Mutating a minibinder against a lactoylglutathione lyase family enzyme

The target is a catechol 2,3-dioxygenase-like lactoylglutathione lyase family enzyme.

Target sequence: MSQPFGLGKYNVIGFVSIVDVSRARAFYRDTLGLRLVIEEPPFALVFDANGIMLRLGMANEIAPAHGTVLGWQVPEISATVKNLGQAGVQFERYGGMDQDELGVWTSPTGAKVAWFKDPDGNILSISEHPELKIGTQDL

Starting binder sequence: MTEEQRAIKAEAKRQKDIFFMFLELGNSDLEAGTASFAEFSELYEQNREIFSAEEKEKYEAMRELYEEIVQ

Predicted complex (target, then binder):
Amino acid sequence: MSQPFGLGKYNVIGFVSIVDVSRARAFYRDTLGLRLVIEEPPFALVFDANGIMLRLGMANEIAPAHGTVLGWQVPEISATVKNLGQAGVQFERYGGMDQDELGVWTSPTGAKVAWFKDPDGNILSISEHPELKIGTQDL
Amino acid sequence: MTEEQRAIKAEAKRQKDIFFMFLELGNSDLEAGTASFAEFSELYEQNREIFSAEEKEKYEAMRELYEEIVQ
């Protein structure tokens, strides 16, 4: 049972640092299909990601990252990879990783993951979790 | 391929997959992640002859990636 005064009944907000506003707007809105809610110059773009607020905050540079900073859960990853590829997304290949011809990796736990980058080099992902359902479970 | 050789390749793949689980989370430079890469590398180097040319190329690419991460 969740605590009545905790954060469990509230949505999270996603934060991602970007450098180039014009490229980020085009990518997140036009390529990824997120709805742009408002621009807060000079410091942020605000998107609606399926009911979750995503704030793209301005930075002078992006710190090197070793892993995913933002990901989307999708029901059928191969179809999504193909659709995003048609929209111009290039999926990453990592040396030594056992990825299929679409760039999809199946983890030891059965999750399927594919990675891509935004225009400023942030590592993003899509993943399919056939053994784990979040947001659809009844209590 | 012998039973022993098959077991060696299976364990090498397991350690590689563990490393990539840490990589997905941005934690491959944690002690457990670097240990998985080290164990994979040891299994590979001690048994190079059972790995194909394609697998050797993947190992070299993985080593290059690892060196960039841990700098």
């Amino acid at each position: 049972m969740s605590q009545p005064f905790g954060l469990g009944k509230y949505n999270v907000i996603g934060f991602v640092s970007i450098v180039d506003v014009s490229r980020a707007r085009a990518f997140y809105r036009d390529t990824l299909g997120l709805r742009l809610v408002i621009e807060e110059p000079p410091f942020a773009l605000v998107f609606d990601a399926n009911g979750i607020m995503l704030r793209l905050g301005m930075a002078n540079e992006i710190a090197p990252a070793h892993g995913t900073v933002l990901g989307w859960q999708v029901p059928e990853i191969s179809a999504t990879v193909k659709n995003l590829g048609q929209a111009g997304v290039q999926f990453e290949r990592y040396g030594g990783m056992d990825q299929d011809e679409l760039g999809v990796w199946t983890s030891p736990t059965g999750a399927k993951v594919a990675w891509f980058k935004d225009p400023d080099g942030n590592i993003l992902s899509i993943s399919e979790h056939p053994e784990l359902k979040i947001g659809t479970q009844d209590l | 391929m012998t039973e022993e050789q098959r077991a060696i390749k299976a364990e090498a793949k397991r350690q590689k997959d563990i490393f990539f689980m840490f990589l997905e989370l941005g934690n491959s430079d944690l002690e457990a992640g670097t240990a998985s890469f080290a164990e994979f590398s040891e299994l590979y180097e001690q048994n190079r002859e059972i790995f194909s040319a394609e697998e050797k190329e993947k190992y070299e690419a993985m080593r290059e990636l690892y060196e960039e991460i841990v700098q």

All structures and mutation effects here come from computation, not from experiment.

1. The F20L+E24M variant is likely to bind the target far less avidly than the parent sequence, here the starting binder. In binder helix 1, F20 rests against target G96, M97 and W105, while E24 makes backbone hydrogen bonds with target T68 and touches target W115. The variant cannot be placed reliably, so its contacts are unknown. Leucine may cover too little surface, but either mutation could be responsible.

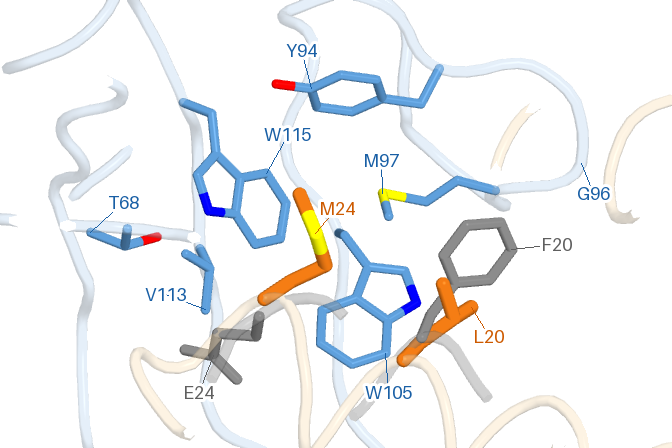
F20L+E24M near target T68, M97, W105 and W115, with old side chains gray, new ones orange and target residues blue. Throughout, dashed lines are the polar contacts of just the one model drawn; the text goes by what most predictions agree on, which may be fewer bonds.

2. Carrying K16P+M21L, the binder is predicted to bind worse than the parent sequence. In helix 1, binder K16 forms a salt bridge with target D98 and a hydrogen bond to the target G96 backbone, and binder M21 meets target W105 and P108. No dependable complex emerges. Proline removes the charge and tends to break helices, a plausible but unconfirmed cause.

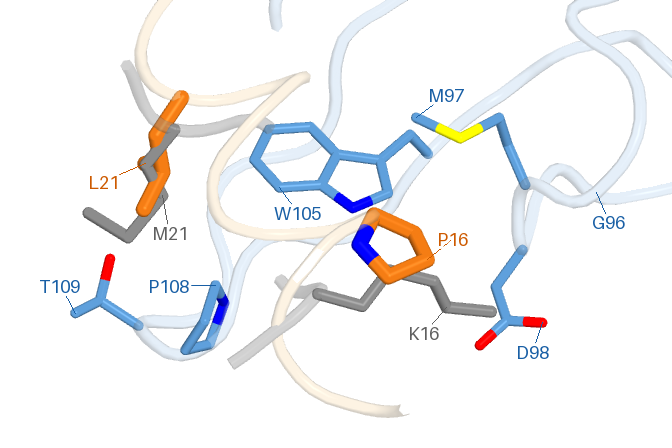
K16P+M21L near target G96, D98, W105 and P108.

3. The modeled complex suggests that L65F+V70M greatly tightens binding relative to the parent sequence. Binder F65, in helix 3, touches target Y94 as leucine did, and its ring may suit that aromatic neighbor better. Binder position 70 has no lasting target contact before or after. Elsewhere, binder D17 gains a hydrogen bond to target W105, F22 reaches target H66, and L23 pairs with the target T68 backbone, while binder E24 loses contacts with target T68 and W115. Both mutations enter the parent sequence, their shares of the gain unresolved.

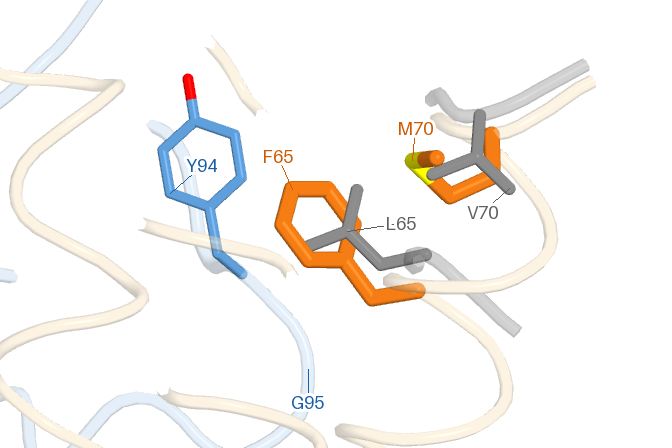
L65F+V70M with target Y94 and G95.

4. In simulations, E24H+N27L binds much less favorably than the parent sequence. Binder H24 extends the position's reach from target V113 to W105 and W115 as well, but in the binder loop L27 only grazes target H66, which N27 lay against. Binder D17 and L23 lose hydrogen bonds to target W105 and W115, respectively, and binder F22 leaves target H66. These losses may outweigh the wider contact.

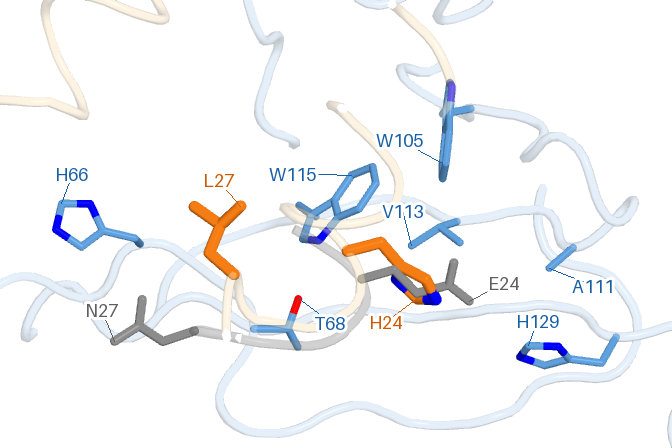
E24H+N27L near target H66, W105, V113 and W115.

5. Following K16R+F20Y, predicted binding is sharply reduced. Binder R16 keeps lysine's bonds to target G96 and D98, and binder Y20 keeps phenylalanine's contacts with target G96, M97 and W105. Binder D17 loses its hydrogen bond to target W105. Tyrosine's hydroxyl may be costly to bury here, but the contacts hardly explain so large a drop.

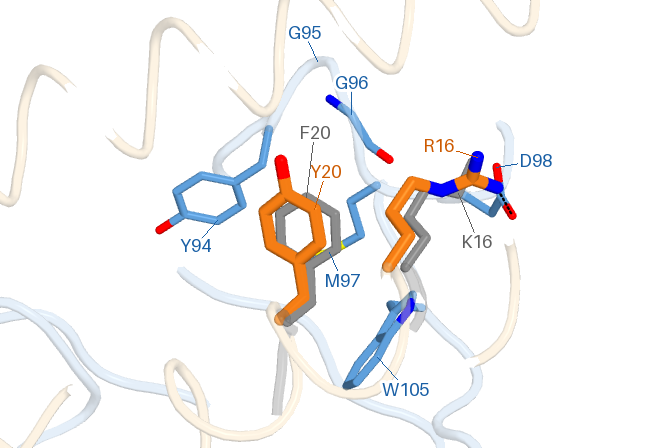
K16R+F20Y near target G96, M97, D98 and W105.

6. For F20W+N27M, the model expects binding to fall steeply. Binder W20 adds target Y94 to the old contacts, and binder M27 stays against target H66. Although binder K58 gains target G96, the salt bridge from binder K13 to target D98 disappears, as do binder D17's bond to target W105 and binder F22's contact with target H66. The larger ring may unsettle its neighbors.

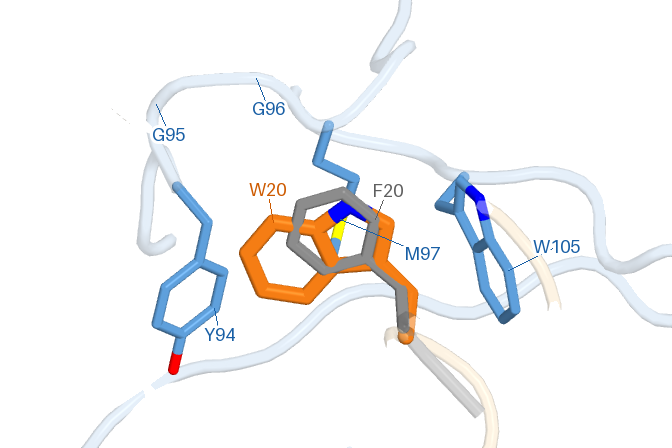
F20W near target Y94, G96, M97 and W105.

7. The F22H+F65R variant is likely to bind far less avidly than the parent sequence. It replaces binder phenylalanines that lie against target H66 and Y94, respectively, and its position on the target becomes uncertain. Both new side chains are more polar, which could weaken these ring contacts or the binder's own fold.

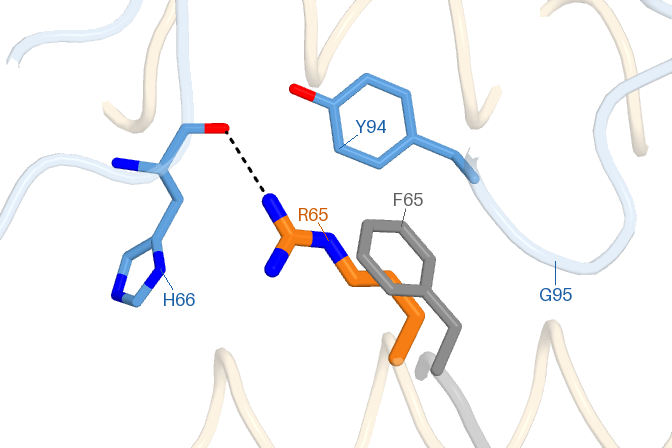
F65R near target H66, Y94 and G95.

8. Carrying L23F+E24W, the binder is predicted to bind better than the parent sequence. At the end of helix 1, binder F23 retains target Y94, W115 and the backbone pairing with T68, and adds target H66, G67 and I123. Binder W24 spreads from target V113 across A111, W115, S127 and H129, with a backbone hydrogen bond to target T68. Large rings probably suit this fairly nonpolar face of the target's strands. Binder S28 and D29 now engage target H66 as binder F22 withdraws, and binder D17 loses its bond to target W105. Both mutations are carried forward.

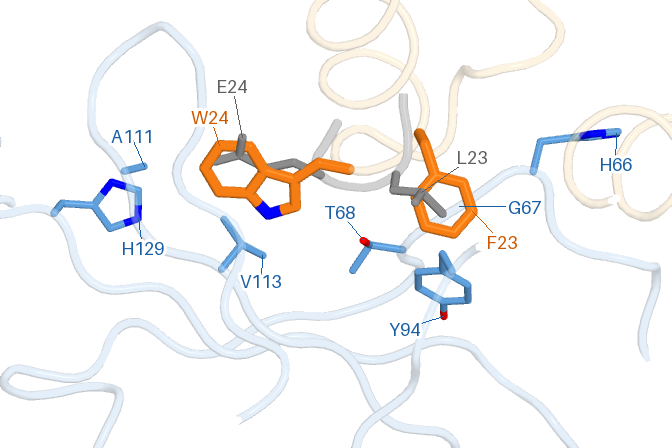
L23F+E24W near target H66, T68, Y94, V113 and H129.

9. The modeled complex suggests that W24M+L25F greatly loosens binding relative to the parent sequence. Binder M24 keeps only target W115 from tryptophan's broad footprint, and binder F25 loses leucine's faint contact with target T68. Binder F23 also lets go of target G67, T68 and Y94. A slender side chain at 24 may be unable to hold this region in place.

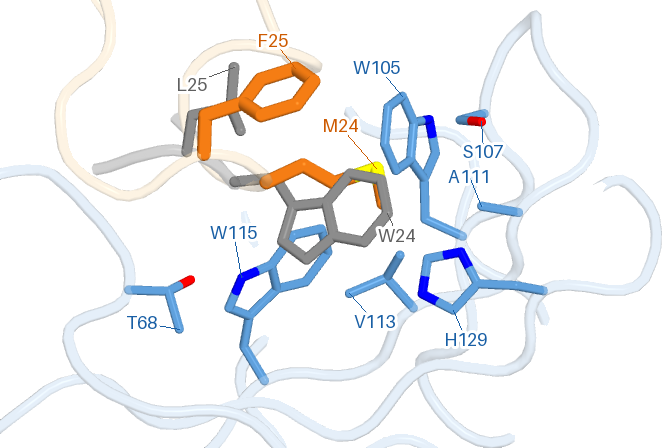
W24M+L25F near target T68, V113, W115 and H129.

10. In simulations, D17Q+F22V binds much less favorably than the parent sequence. Binder Q17 stays against target P108 and removes a negative charge close to target D98, which might be expected to help. Binder V22 loses a marginal contact with target H66. Binder W24 gains target W105, but binder K13 loses its salt bridge to target D98 and binder M62 leaves target G96. The size of the drop is not well explained.

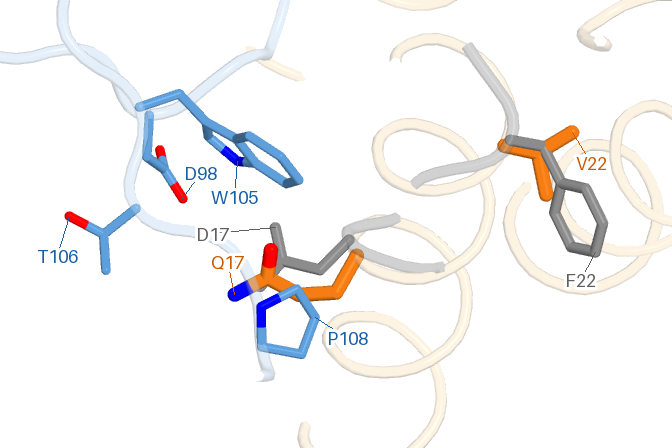
D17Q+F22V near target D98, W105 and P108.

11. Following F23R+K58W, predicted binding is sharply reduced, with no reliable placement of the binder. Arginine brings charge to the site that binder F23 fills among target Y94, W115 and I123. Tryptophan removes the salt bridge from binder K58, in helix 3, to target D98. Either mismatch could be damaging.

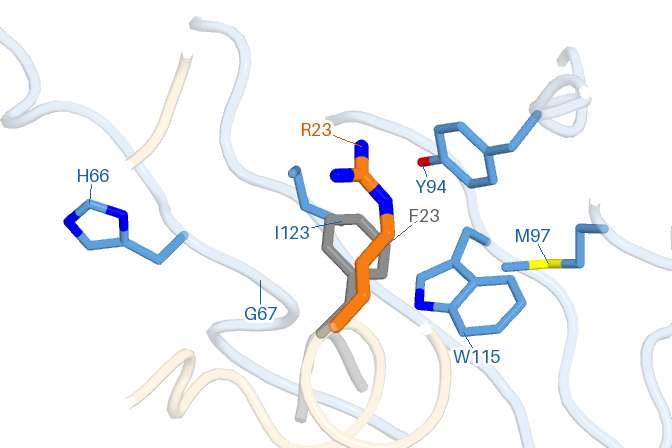
F23R near target H66, Y94, W115 and I123.

12. For L30E+M62A, the model expects binding to rise above that of the parent sequence. Binder loop position 30 has no persistent target contact as either residue. In helix 3, binder M62 lay against target G96, whereas A62 only brushes target G95 and G96. Binder F65 gains target G95, binder W24 gains target W105, and binder M21 moves from target P108 to T109, while binder I69 loses a hydrogen bond to target H66. Alanine may let the helix settle against the glycine loop, though glutamate may also contribute. Both mutations join the parent sequence.

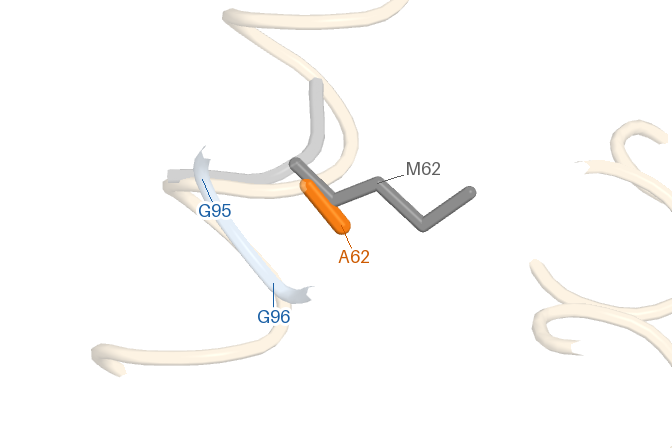
M62A beside target G95 and G96.

13. The K16R+N27D variant is likely to bind about as well as the parent sequence, which is retained. Binder R16 preserves the bonds to target G96 and D98, and binder D27 skims target H66 as asparagine did. Binder K13 loses its bridge to target D98 and binder W24 leaves target W105, but binder D17 also moves away from the like-charged target D98. Arginine appears tolerable here, which casts suspicion on F20Y in variant 5 without isolating it.

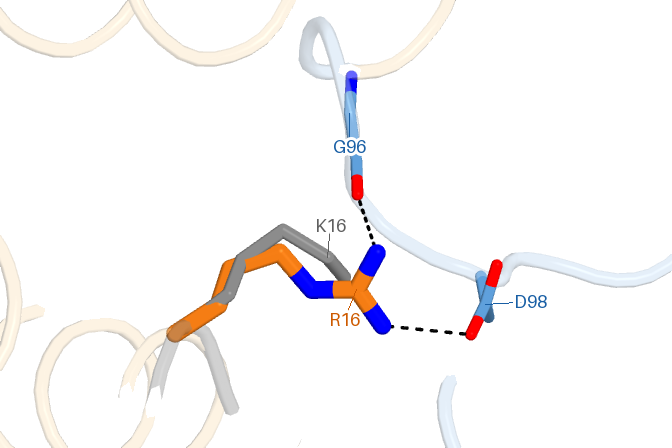
K16R near target G96 and D98.

14. Carrying K13P+F22W, the binder is predicted to bind worse than the parent sequence. Binder P13 gives up the salt bridge to target D98, and binder W22 loses the slight contact with target H66. Binder K16 loses its bridge to target D98 too, while binder M21 shifts from target T109 to W105 and P108. Lost charge pairing and a proline within helix 1 are plausible causes.

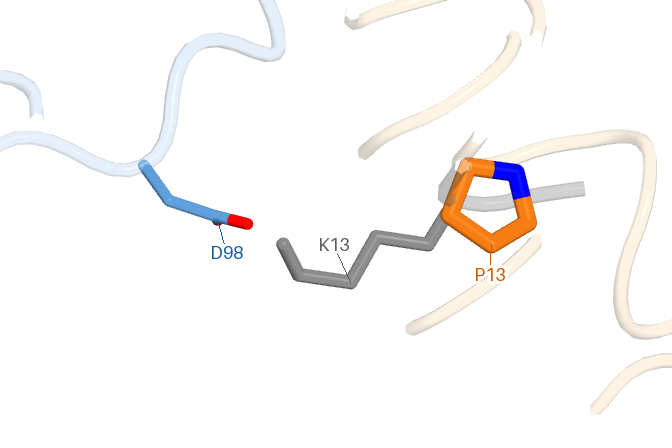
K13P near target D98.

15. The modeled complex suggests that D17V+M21L greatly loosens binding relative to the parent sequence. Binder D17 and M21 lie against target P108 and T109, respectively, and their branched replacements may fit this loop poorly. The variant's placement is too uncertain to tell. M21L also appears in the weaker variant 2, again with a second mutation.

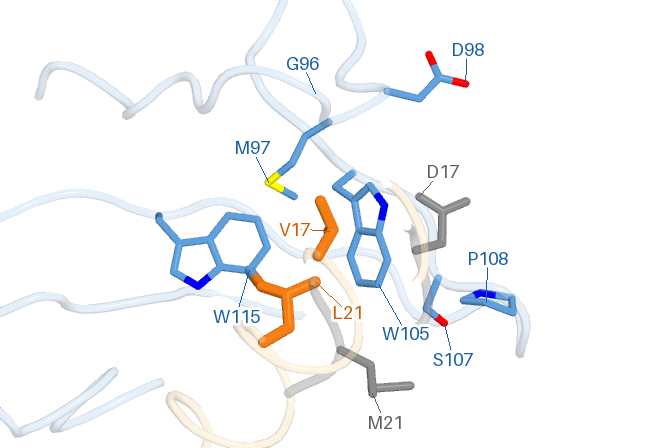
D17V+M21L near target D98, W105 and P108.

16. In simulations, F23Y+N27G binds much less favorably than the parent sequence, and the binder shifts on the target. Binder Y23 keeps only target H66, and binder G27 loses even a glancing contact. Binder W24 moves toward target G67 and Y94, giving up target W105 and its hydrogen bond to target T68. The hydroxyl may not fit the nonpolar site, and glycine may make the loop too flexible.

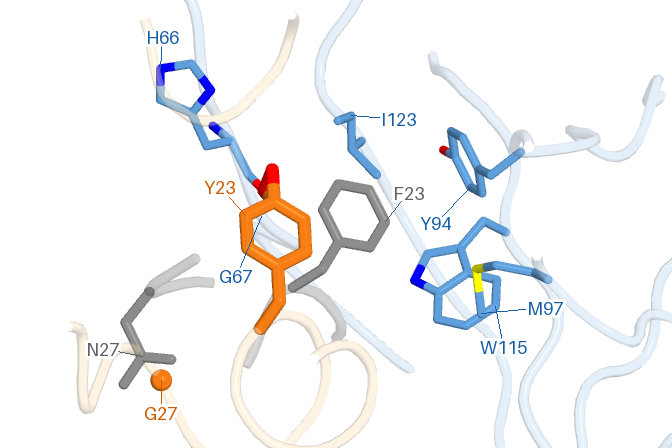
F23Y+N27G near target H66, Y94, W115 and I123.

17. Following K13R+D17K, predicted binding is reduced relative to the parent sequence. Binder K17 removes the like charge near target D98, keeps target P108, and adds target W105 and a hydrogen bond to the target T106 backbone. However, binder R13 does not maintain lysine's salt bridge to target D98, and binder K58 leaves target G96. The gains apparently fail to cover the losses.

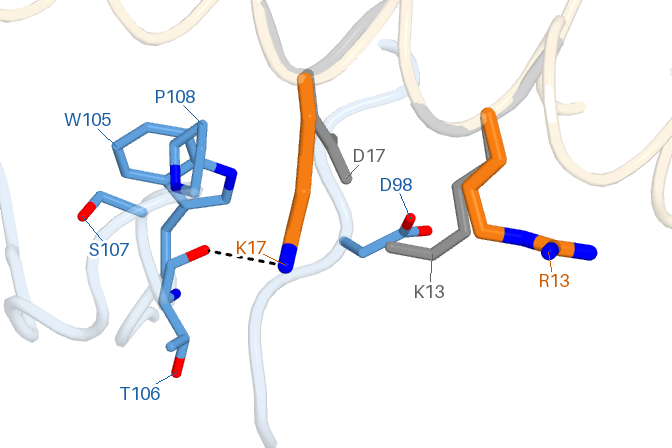
K13R+D17K near target D98, W105, T106 and P108.

18. For G26L+D29K, the model expects binding to fall steeply and finds no trustworthy arrangement. In the binder loop, G26 sits just within reach of target H66, G67 and T68, and D29 leans on target H66. Leucine may crowd this close approach or disfavor a turn that glycine allows, and the charge reversal may also matter.

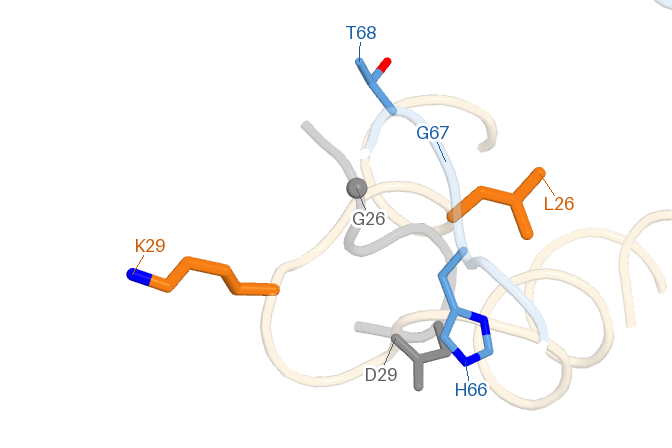
G26L+D29K laid onto the parent sequence's pose, near target H66, G67 and T68.

19. The D17E+F65I variant is likely to bind far less avidly than the parent sequence. Binder E17 remains near the like-charged target D98 and trades contact with target P108 for a hydrogen bond to target W105. Binder I65 still meets target Y94 and G95. The missing aromatic ring could matter, but these contacts do not account for so large a decline.

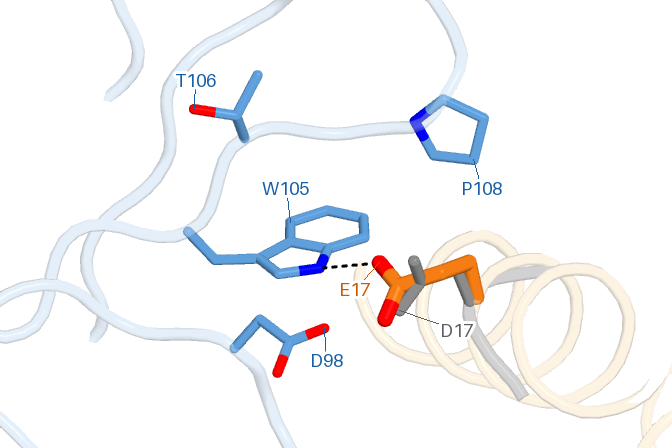
D17E near target D98, W105 and P108.

The best design overall is variant 12, carrying L23F+E24W+L30E+M62A+L65F+V70M. Its interface is modeled with confidence, and it is predicted to bind far better than the starting binder.

Final binder sequence: MTEEQRAIKAEAKRQKDIFFMFFWLGNSDEEAGTASFAEFSELYEQNREIFSAEEKEKYEAAREFYEEIMQ

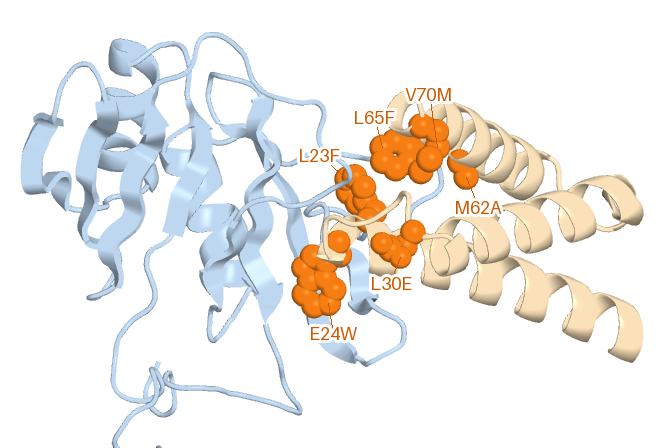
The whole final complex, with the target pale blue, the binder pale orange and side chains that differ from the start as orange spheres.

The predictions favor an aromatic center on this binder: F20 against target G96, M97 and W105, F23 among target Y94, W115 and I123, and W24 across target W105, A111, V113, W115 and H129. In helix 3, they favor F65 against target Y94 and G95, with small A61 and A62 beside the target's glycines. Target D98 is best met by positive charge from binder K13, K16 and K58, with arginine apparently acceptable at 16. Backbone hydrogen bonds from binder 23 and 24 to target T68, and from binder S28 to target H66, secure the other edge, alongside binder G26 and D29.

The predictions disfavor prolines in helix 1, hydroxyl-bearing rings at binder 20 or 23, arginine at 23 or 65, and shrinking W24. No variant replacing binder D17 or M21 improves predicted binding, even when the like charge near target D98 is removed. Because every variant pairs two mutations, these preferences for individual positions remain inferences.